Student: The target is a DUF1573 domain-containing protein from a Saprospiraceae bacterium, possibly just one domain: MKNLRSLYLFRLLGLVLIAGTFSTGCISAQQTTSGNPASGDVLQFEYTHVSFGPVVKGQTRDTVYHFTNISNEPVQIDLVSACDCTTYTYPEEPIPPGGKGTLAVTFDSSSKEENETLTVDIILKNVNPATGYAYVYQVSYDFDLKLK

The starting antibody Fv is: VH: EVQLQESGPSLVKPSQTLSLTCSVTGDSNTLPFFSWIRKFPGNKLEYMGYIHYSGDTFYHPSLKSRISITRDTSKNQYYLQLNSVTTEDTATYYCASNSLDVWGAGTTVTVSS VL: DIVLTQSPATLSVTPGDSVSLSCRASQSVQSFLHWYQQKSHESPRLLIKYAKFLESGIPSRFSGSGSGTDFTLSINSVETEDFGMYFCQQVHEQPATFGGGTKLEIK

Co-folded model of the target and the binder:
């Protein structure tokens, strides 16, 4: 827990000029900037990936992603986008500064034919002032499908 | 609830500066960004840029040398300034809220001699 | 800039028909695509955000699908108030860009 928080405090500097060679899926840390609201990250996840291991086709798996509002303003999830195989629950009310939340996810393997890594996009009502777009956070899971 | 209305000149001469005002009424507490969008003859839409409540701005790269978006939060007004206009800047100009879910009615500006 | 190509440019239909409008991106925009409607003498109206999420107050006959580069707006049983222009917009990369539009008109 505490070690995971320190890892998530490392944010990439938002240099768009640095080529995509630095966009290889690294978890970024960003320090707070004085005077500007929400220009860095506003959520910190304890982990962003879950491996379910073996899953027999037709079975379901459940997991939970844990996050903290590390900003100085309320954070509210607008919506979550995922494949039809993924259902989810998330807090609908604003999360105050320092508050914690969870994204509960259920994977249904019935439609799957091969091993995959699947993503879940968490889209906030909060808008990133550096981009003018909503903050988006991605979590993911994988599985080893057994067809039987 | 929130309403946006553009105002300004309907005719501007080439090489002059186009100045438009977006007036916001209603509950705007949750709208940290205001955007300017324009629609050219022929139905082409262009996202011009935005201003955040903090004063931070973003401008479309093709406009960056001649666009300015500013605000007066005490008047709940947002301003577009576009310098050195040409006939190709003839368009209907819209202001919109941060997620483009609330738009003003639009104001048509013709750039002509 | 990411180019969005909408097709067809014009779609003529009778009220009651079901239709699909296409938007294709020059590179992946993941699911970060919105759909707008603009009727004659009105401002644009947000219909669908993030490819598939219906905006509040929009009738359920509207739906969106797709991801990556290919997106579809569907209208099940077109009503007379649905005629007008439809635009897609990507919000994946700056600058945000719009498609050229599809005109939905009465046959």
């Amino acid at each position: 827990m505490k070690n995971l928080r320190s890892l998530y405090l490392f944010r990439l500097l938002g240099l768009v000029l640095i080529a995509g060679t630095f966009s290889t899926g690294c978890i970024s840390a960003q320090q707070t900037t004085s005077g500007n609201p929400a220009s860095g990250d506003v959520l910190q996840f304890e982990y962003t990936h879950v491996s379910f291991g073996p899953v027999v086709k037709g079975q379901t798996r459940d997991t939970v992603y844990h996050f903290t509002n590390i900003s100085n303003e309320p954070v509210q999830i607008d919506l979550v986008s995922a494949c039809d195989c993924t259902t989810y629950t998330y807090p609908e009310e604003p999360i105050p500064p320092g508050g914690k939340g969870t994204l509960a996810v259920t994977f249904d393997s019935s439609s799957k034919e091969e091993n995959e890594t699947l993503t879940v996009d968490i889209i906030l009502k909060n808008v990133n002032p550096a981009t003018g777009y909503a903050y988006v956070y991605q979590v993911s899971y994988d599985f080893d499908l057994k067809l039987k | 609830e929130v309403q946006l209305q553009e105002s300004g000149p309907s005719l501007v001469k080439p090489s002059q500066t186009l100045s438009l005002t977006c007036s916001v009424t209603g509950d705007s507490n949750t709208l940290p960004f205001f955007s300017w969008i324009r629609k050219f003859p022929g139905n082409k839409l262009e996202y011009m840029g935005y201003i955040h409540y903090s004063g931070d701005t973003f401008y479309h790269p093709s406009l960056k040398s001649r666009i300015s978006i500013t605000r007066d939060t005490s008047k709940n007004q947002y301003y577009l300034q576009l310098n050195s206009v040409t006939t190709e800047d003839t368009a209907t100009y819209y202001c919109a809220s941060n997620s483009l879910d609330v738009w003003g009615a639009g104001t048509t500006v013709t750039v002509s001699s | 800039d990411i180019v969005l190509t909408q097709s067809p440019a014009t779609l003529s239909v009778t009220p009651g028909d079901s239709v699909s409008l296409s938007c294709r991106a020059s590179q992946s925009v993941q699911s970060f695509l919105h759909w707008y409607q603009q009727k004659s003498h009105e401002s644009p109206r947000l219909l669908i955000k993030y490819a598939k999420f219906l905006e509040s107050g929009i009738p359920s006959r509207f739906s969106g699908s797709g991801s990556g580069t290919d997106f579809t707006l569907s209208i099940n049983s077109v009503e007379t108030e649905d005629f007008g222009m439809y635009f897609c917009q990507q919000v994946h990369e700056q600058p945000a860009t719009f498609g050229g539009g599809t005109k939905l008109e009465i046959k």

Where do they meet?

Tutor: The structures and binding changes here are computed, not measured. Numbering runs sequentially along each chain; antibody residues are marked heavy or light, and the rest are the target's. Heavy CDR-H1 and CDR-H2, with light CDR-L3, surround the target loop from Val127 to Tyr133. Light CDR-L1 and CDR-L2 cover strand residues Leu79, Ser81, Ile123 and Val136.

Student: Is complex formation favoured by light p.Phe53His with light p.Glu93Phe?

Tutor: Favoured, in the prediction, so this mutant becomes the parent sequence. Light His53 keeps the packing on Leu79 and Ser81, and its polar ring adds a hydrogen bond to Ser81. Light residue 93 bonds to Tyr133 through its backbone either way. The pose shifts, and neither mutation can take sole credit.

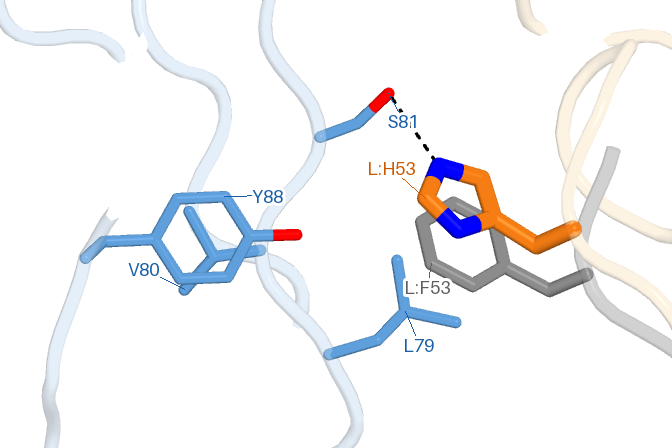
Light p.Phe53His near Leu79 and Ser81, with the old side chain gray, the new one orange and target residues blue. Throughout, dashed lines are the polar contacts of just the one model drawn; only those that persist from model to model count as bonds in the text.

Student: Do light p.Phe93Tyr and light p.Pro95Asn strengthen its hold?

Tutor: No, predicted binding weakens. Both positions keep their contacts with Tyr133, marginal for light residue 95, but light Gln94 and light Ala96 stop packing there, and light Gln94 loses its bond to Thr131. The rigid proline may have been shaping CDR-L3.

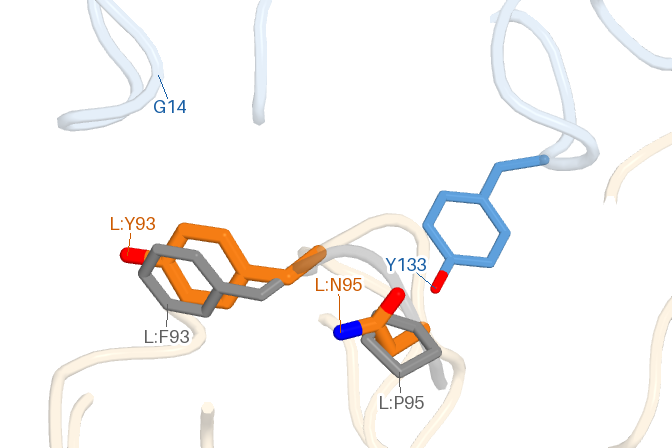
Light p.Phe93Tyr and light p.Pro95Asn, with Gly14 and Tyr133.

Student: With heavy p.Phe33Ile and light p.Tyr50Ile, would binding get stronger?

Tutor: No, it is expected to weaken. Heavy Ile33 keeps Val127 but loses Gly132, while light Ile50 leaves Ile123 and only grazes Ser81. Isoleucine lacks a ring's reach, and new contacts from heavy Leu31 and heavy His52 apparently don't compensate.

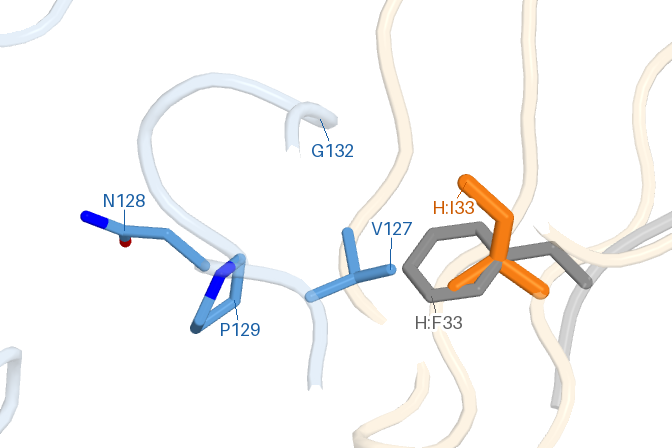
Heavy p.Phe33Ile beside the loop from Val127 to Gly132.

Student: Do light p.Tyr50Phe and light p.Lys52Val make a weaker binder?

Tutor: Yes, far weaker in the model, with no reliable pose. In the parent sequence, light Tyr50 rests on Ile123 and light Lys52 bonds to the Ala82 backbone. Both replacements remove hydrogen-bonding groups, and either could matter.

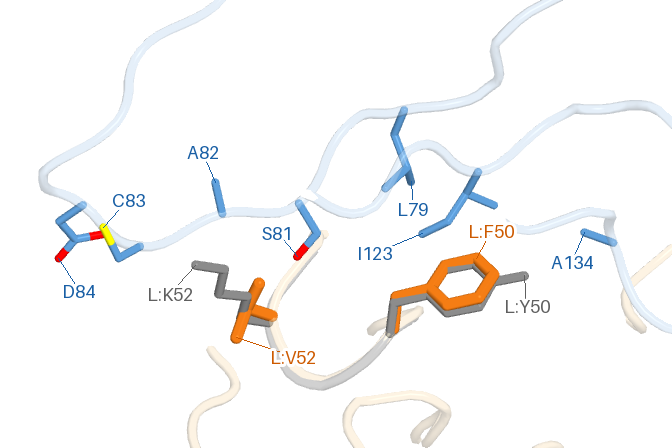
Light p.Tyr50Phe and light p.Lys52Val, overlaid on the parent sequence's pose near Ala82 and Ile123.

Student: Any benefit from light p.His53Tyr?

Tutor: None; it is a large predicted liability. Tyrosine still packs on Leu79 and Ser81 and bonds to Ser81. The pose moves, but the contacts don't explain the loss.

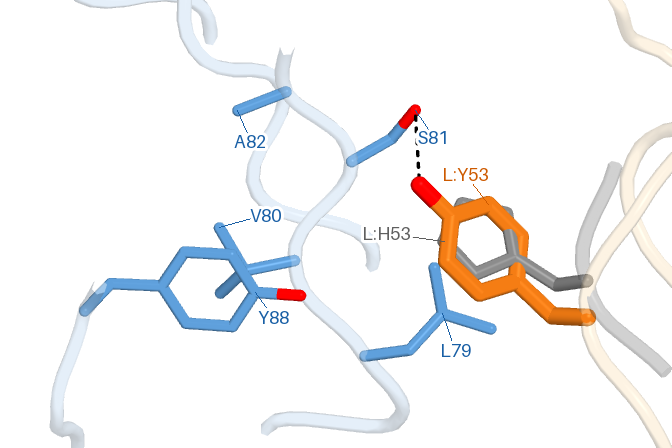
Light p.His53Tyr near Leu79 and Ser81.

Student: How does heavy p.p33 fare as histidine, that is, heavy p.Phe33His, with light p.Phe32Leu?

Tutor: It ranks far below the parent sequence in predicted binding. Heavy His33 keeps Val127 but loses Gly132, and light Leu32 still meets Val136. As the pose shifts, light Phe93 and light Ala96 lose their backbone bonds to Tyr133, suggesting a loosened grip on the loop.

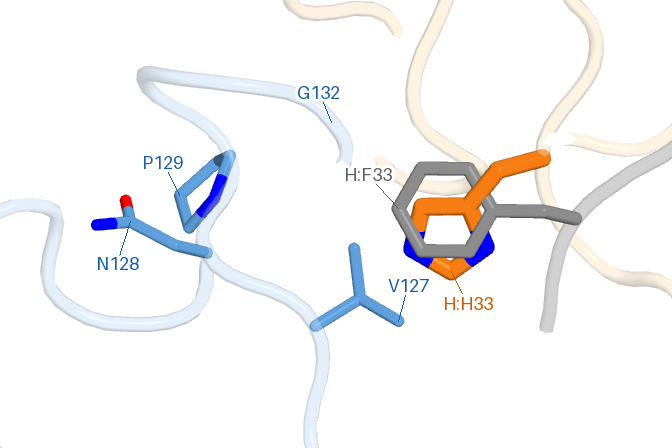
Heavy p.Phe33His beside Val127 and Gly132.

Student: Is complex formation favoured by light p.Tyr50Pro?

Tutor: Strongly disfavoured in the model, which finds no convincing pose. Proline offers no aromatic face to Ile123 and may also distort CDR-L2.

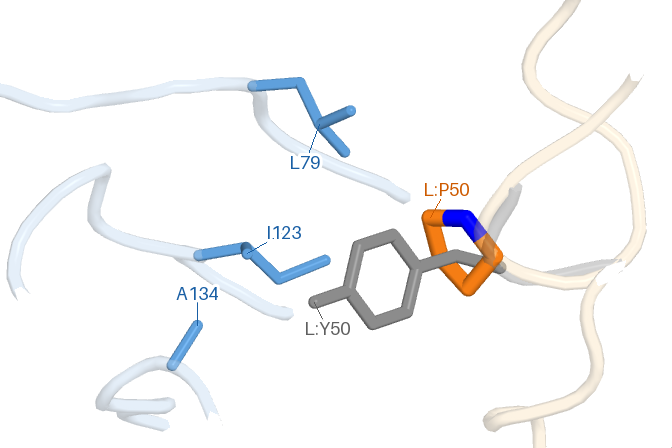
Light p.Tyr50Pro, overlaid on the parent sequence's pose near Leu79 and Ile123.

Student: Do heavy p.Phe33Ile and light p.His53Trp strengthen binding?

Tutor: No, computed binding weakens. Light Trp53 keeps histidine's contacts, while heavy Ile33 again loses Gly132. In the shifted pose, heavy His52 and heavy Asp56 gain loop contacts, but heavy Tyr50 loses its bond to Thr131. The mutations' effects can't be separated.

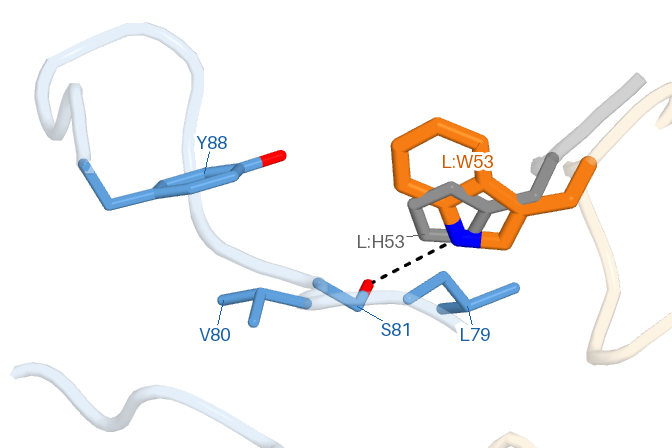
Light p.His53Trp near Leu79 and Ser81.

Student: If the binder carried light p.Tyr50Arg, would it bind more strongly?

Tutor: No, it is predicted to weaken greatly, without a dependable pose. A flexible, charged side chain probably substitutes poorly for a ring against hydrophobic Ile123.

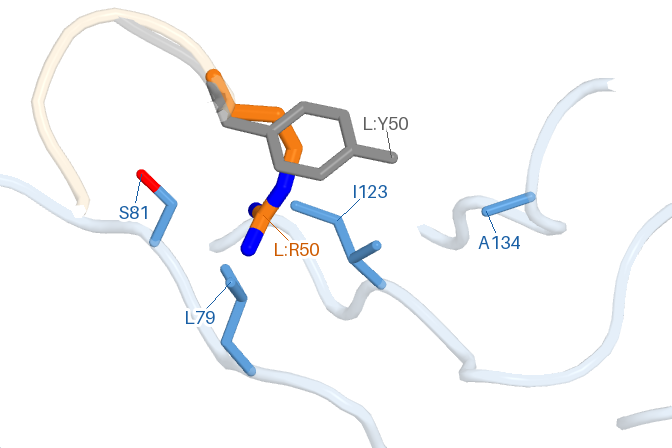
Light p.Tyr50Arg, overlaid on the parent sequence's pose near Leu79 and Ile123.

Student: Do heavy p.Tyr50Ile and light p.Phe32Val make it weaker?

Tutor: Yes, much weaker by prediction. Heavy Tyr50 bonds to the backbone of Pro129, Thr131 and Gly132; isoleucine has no hydroxyl and merely packs on Gly132. Light Val32 retains Val136, and light Ser31 gains a bond to Asp121, but light Phe93 loses its bond to Tyr133.

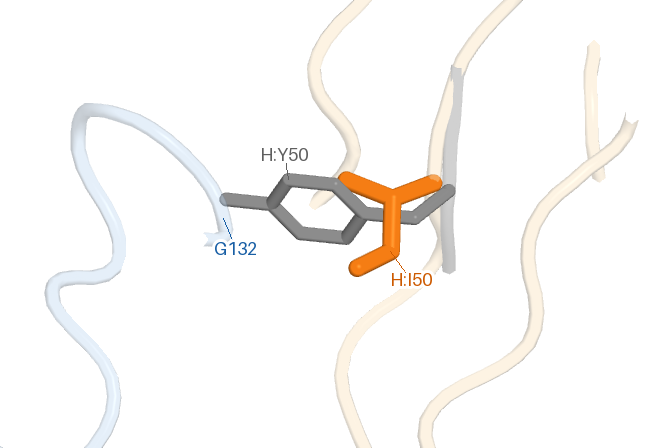
Heavy p.Tyr50Ile near Gly132.

Student: Any benefit from light p.Gln94Leu?

Tutor: Yes, a predicted benefit, and it joins the parent sequence. Leucine gives up glutamine's bond to the Thr131 backbone but still packs on Thr131 and Tyr133, in an adjusted pose. Nonpolar contact there seems worth more than that bond.

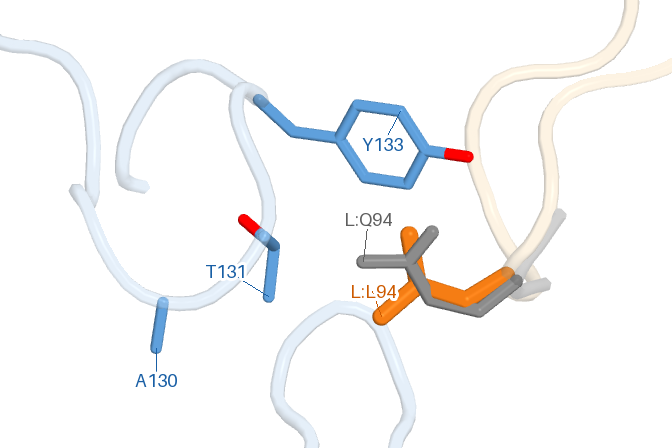
Light p.Gln94Leu beside Thr131 and Tyr133.

Student: How does heavy p.Asp56Asn with light p.Ser31Phe rank?

Tutor: Above the parent sequence in predicted binding, so both carry forward. Neither original residue holds a steady contact. Now neutral heavy Asn56 packs on Pro129, and light Phe31 reaches Asp121 and Ile123, plausibly covering more surface. The pose shifts: heavy Tyr53 bonds to Glu73, while heavy Phe33 leaves Pro129 and light Gln30 loses its bond to Gln138. Either mutation could drive the gain.

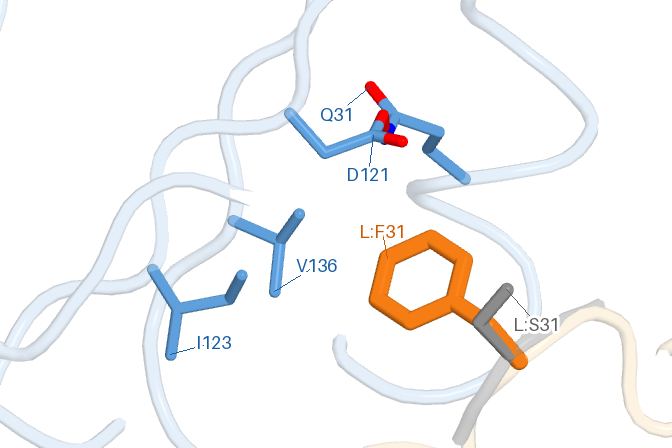
Light p.Ser31Phe beside Asp121 and Ile123.

Student: Is complex formation favoured by heavy p.Ser99Gln with light p.Phe93Glu?

Tutor: Strongly disfavoured, by prediction. Heavy Gln99, in CDR-H3, brushes Lys125 and Val127, where serine has no steady contact. Light Glu93 keeps the backbone bond to Tyr133. This fits the earlier gain on replacing that glutamate, but both changes come paired, and the contacts don't explain the drop.

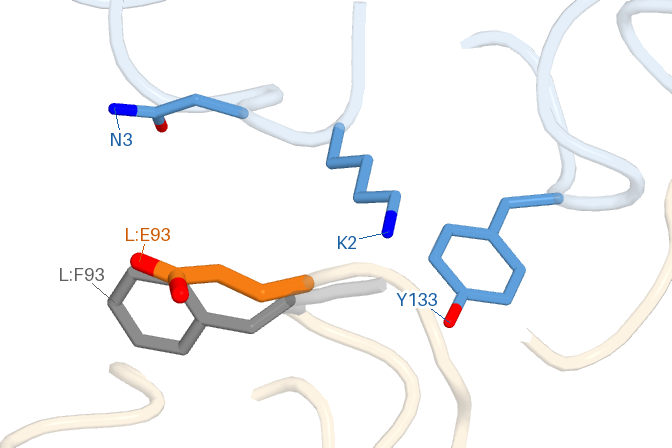
Light p.Phe93Glu, with Lys2, Asn3 and Tyr133.

Student: Do heavy p.Phe33Pro and light p.His53Asn strengthen its hold?

Tutor: No, modelled binding weakens. Heavy Pro33 loses Val127, though heavy His52 gains a bond there. Light Asn53 keeps Leu79 but loses Ser81 entirely, perhaps because the smaller amide can't reach.

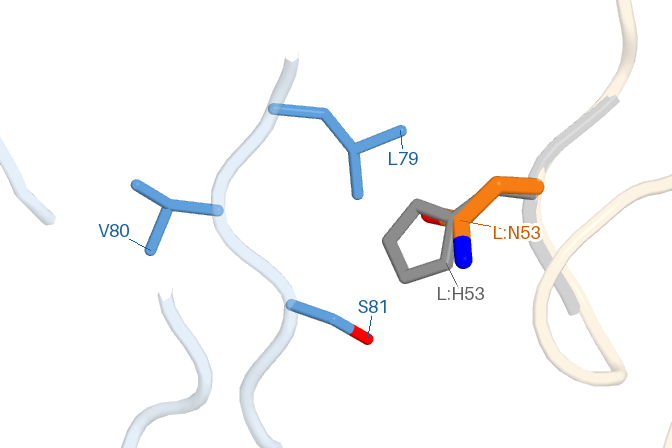
Light p.His53Asn near Leu79 and Ser81.

Student: With heavy p.Phe33Ala and heavy p.Phe58Tyr, would binding get stronger?

Tutor: No, predicted binding stays about the same, and the parent sequence stands. Heavy Ala33 loses Val127, while heavy residue 58 only skims Ala130 either way. So heavy Phe33 may be dispensable, unless the tyrosine compensates, which casts suspicion on its partner mutations in earlier mutants.

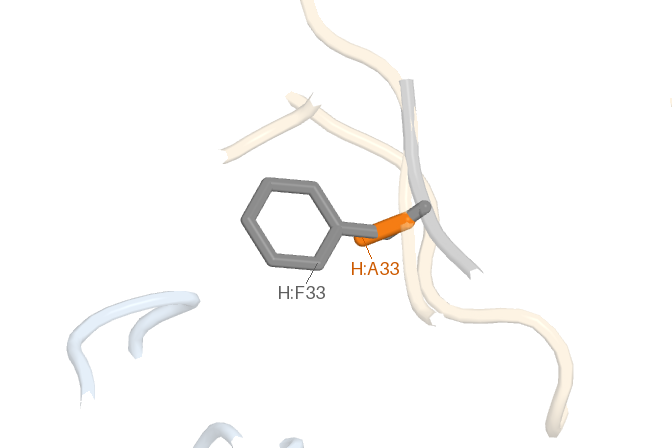
Heavy p.Phe33Ala, with no target residue close enough to draw.

Student: Do heavy p.Tyr50Val and light p.Val91Leu make a weaker binder?

Tutor: Yes, far weaker in the prediction. Heavy Val50 loses tyrosine's bonds to the loop and hardly reaches Gly132. Light Leu91 stays on Tyr133 and gains a backbone bond to Arg5, and heavy Phe58 settles on Ala130 and Thr131. As with isoleucine, the missing tyrosine is a likely cause, though not an isolated one.

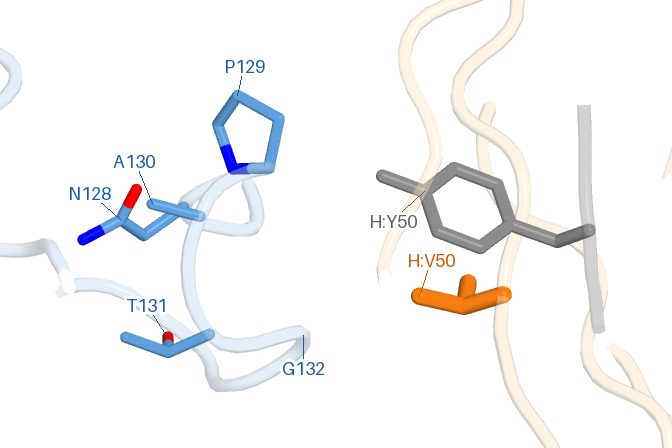
Heavy p.Tyr50Val beside Pro129, Thr131 and Gly132.

Student: Which design comes out best?

Tutor: The one with heavy p.Asp56Asn and light p.Ser31Phe, p.Phe53His, p.Glu93Phe and p.Gln94Leu. Its predicted binding is far better than the start's, with a confidently modelled interface: VH: EVQLQESGPSLVKPSQTLSLTCSVTGDSNTLPFFSWIRKFPGNKLEYMGYIHYSGNTFYHPSLKSRISITRDTSKNQYYLQLNSVTTEDTATYYCASNSLDVWGAGTTVTVSS VL: DIVLTQSPATLSVTPGDSVSLSCRASQSVQFFLHWYQQKSHESPRLLIKYAKHLESGIPSRFSGSGSGTDFTLSINSVETEDFGMYFCQQVHFLPATFGGGTKLEIK

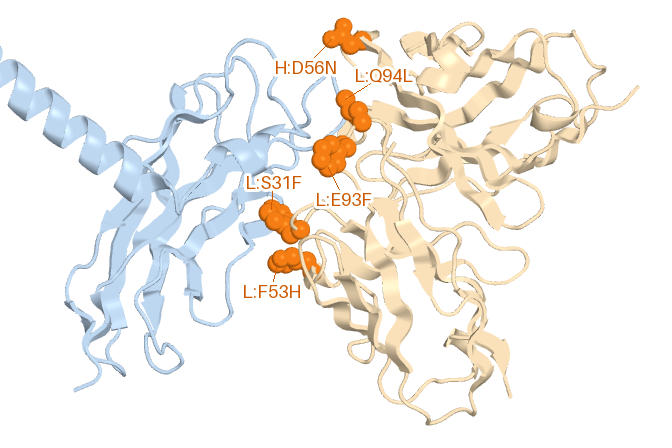
The final complex, with the target pale blue, the binder pale orange and side chains that differ from the start as orange spheres.

Student: What does this target want from a binder?

Tutor: On the strands, the predictions favour light Tyr50 against Leu79 and Ile123, and light His53 at Ser81, where tyrosine does much worse despite similar contacts. The best design also keeps light Lys49 paired with Asp78, light Lys52 bonded to Ala82 and light Phe32 on Val136.

At the loop, they favour heavy Tyr50 bonding to the target backbone, nonpolar light Leu94 on Thr131 and Tyr133, and intact CDR-L3 backbone bonds to Tyr133. Light Phe31, light Phe93 and heavy Asn56 are favoured too, but only on evidence from paired mutations, while heavy residue 33 appears to tolerate alanine.

The predictions argue against proline or arginine in place of light Tyr50 and, less directly, against aliphatic replacements for heavy Tyr50 or light Phe32, glutamate at light 93, and losing light Pro95.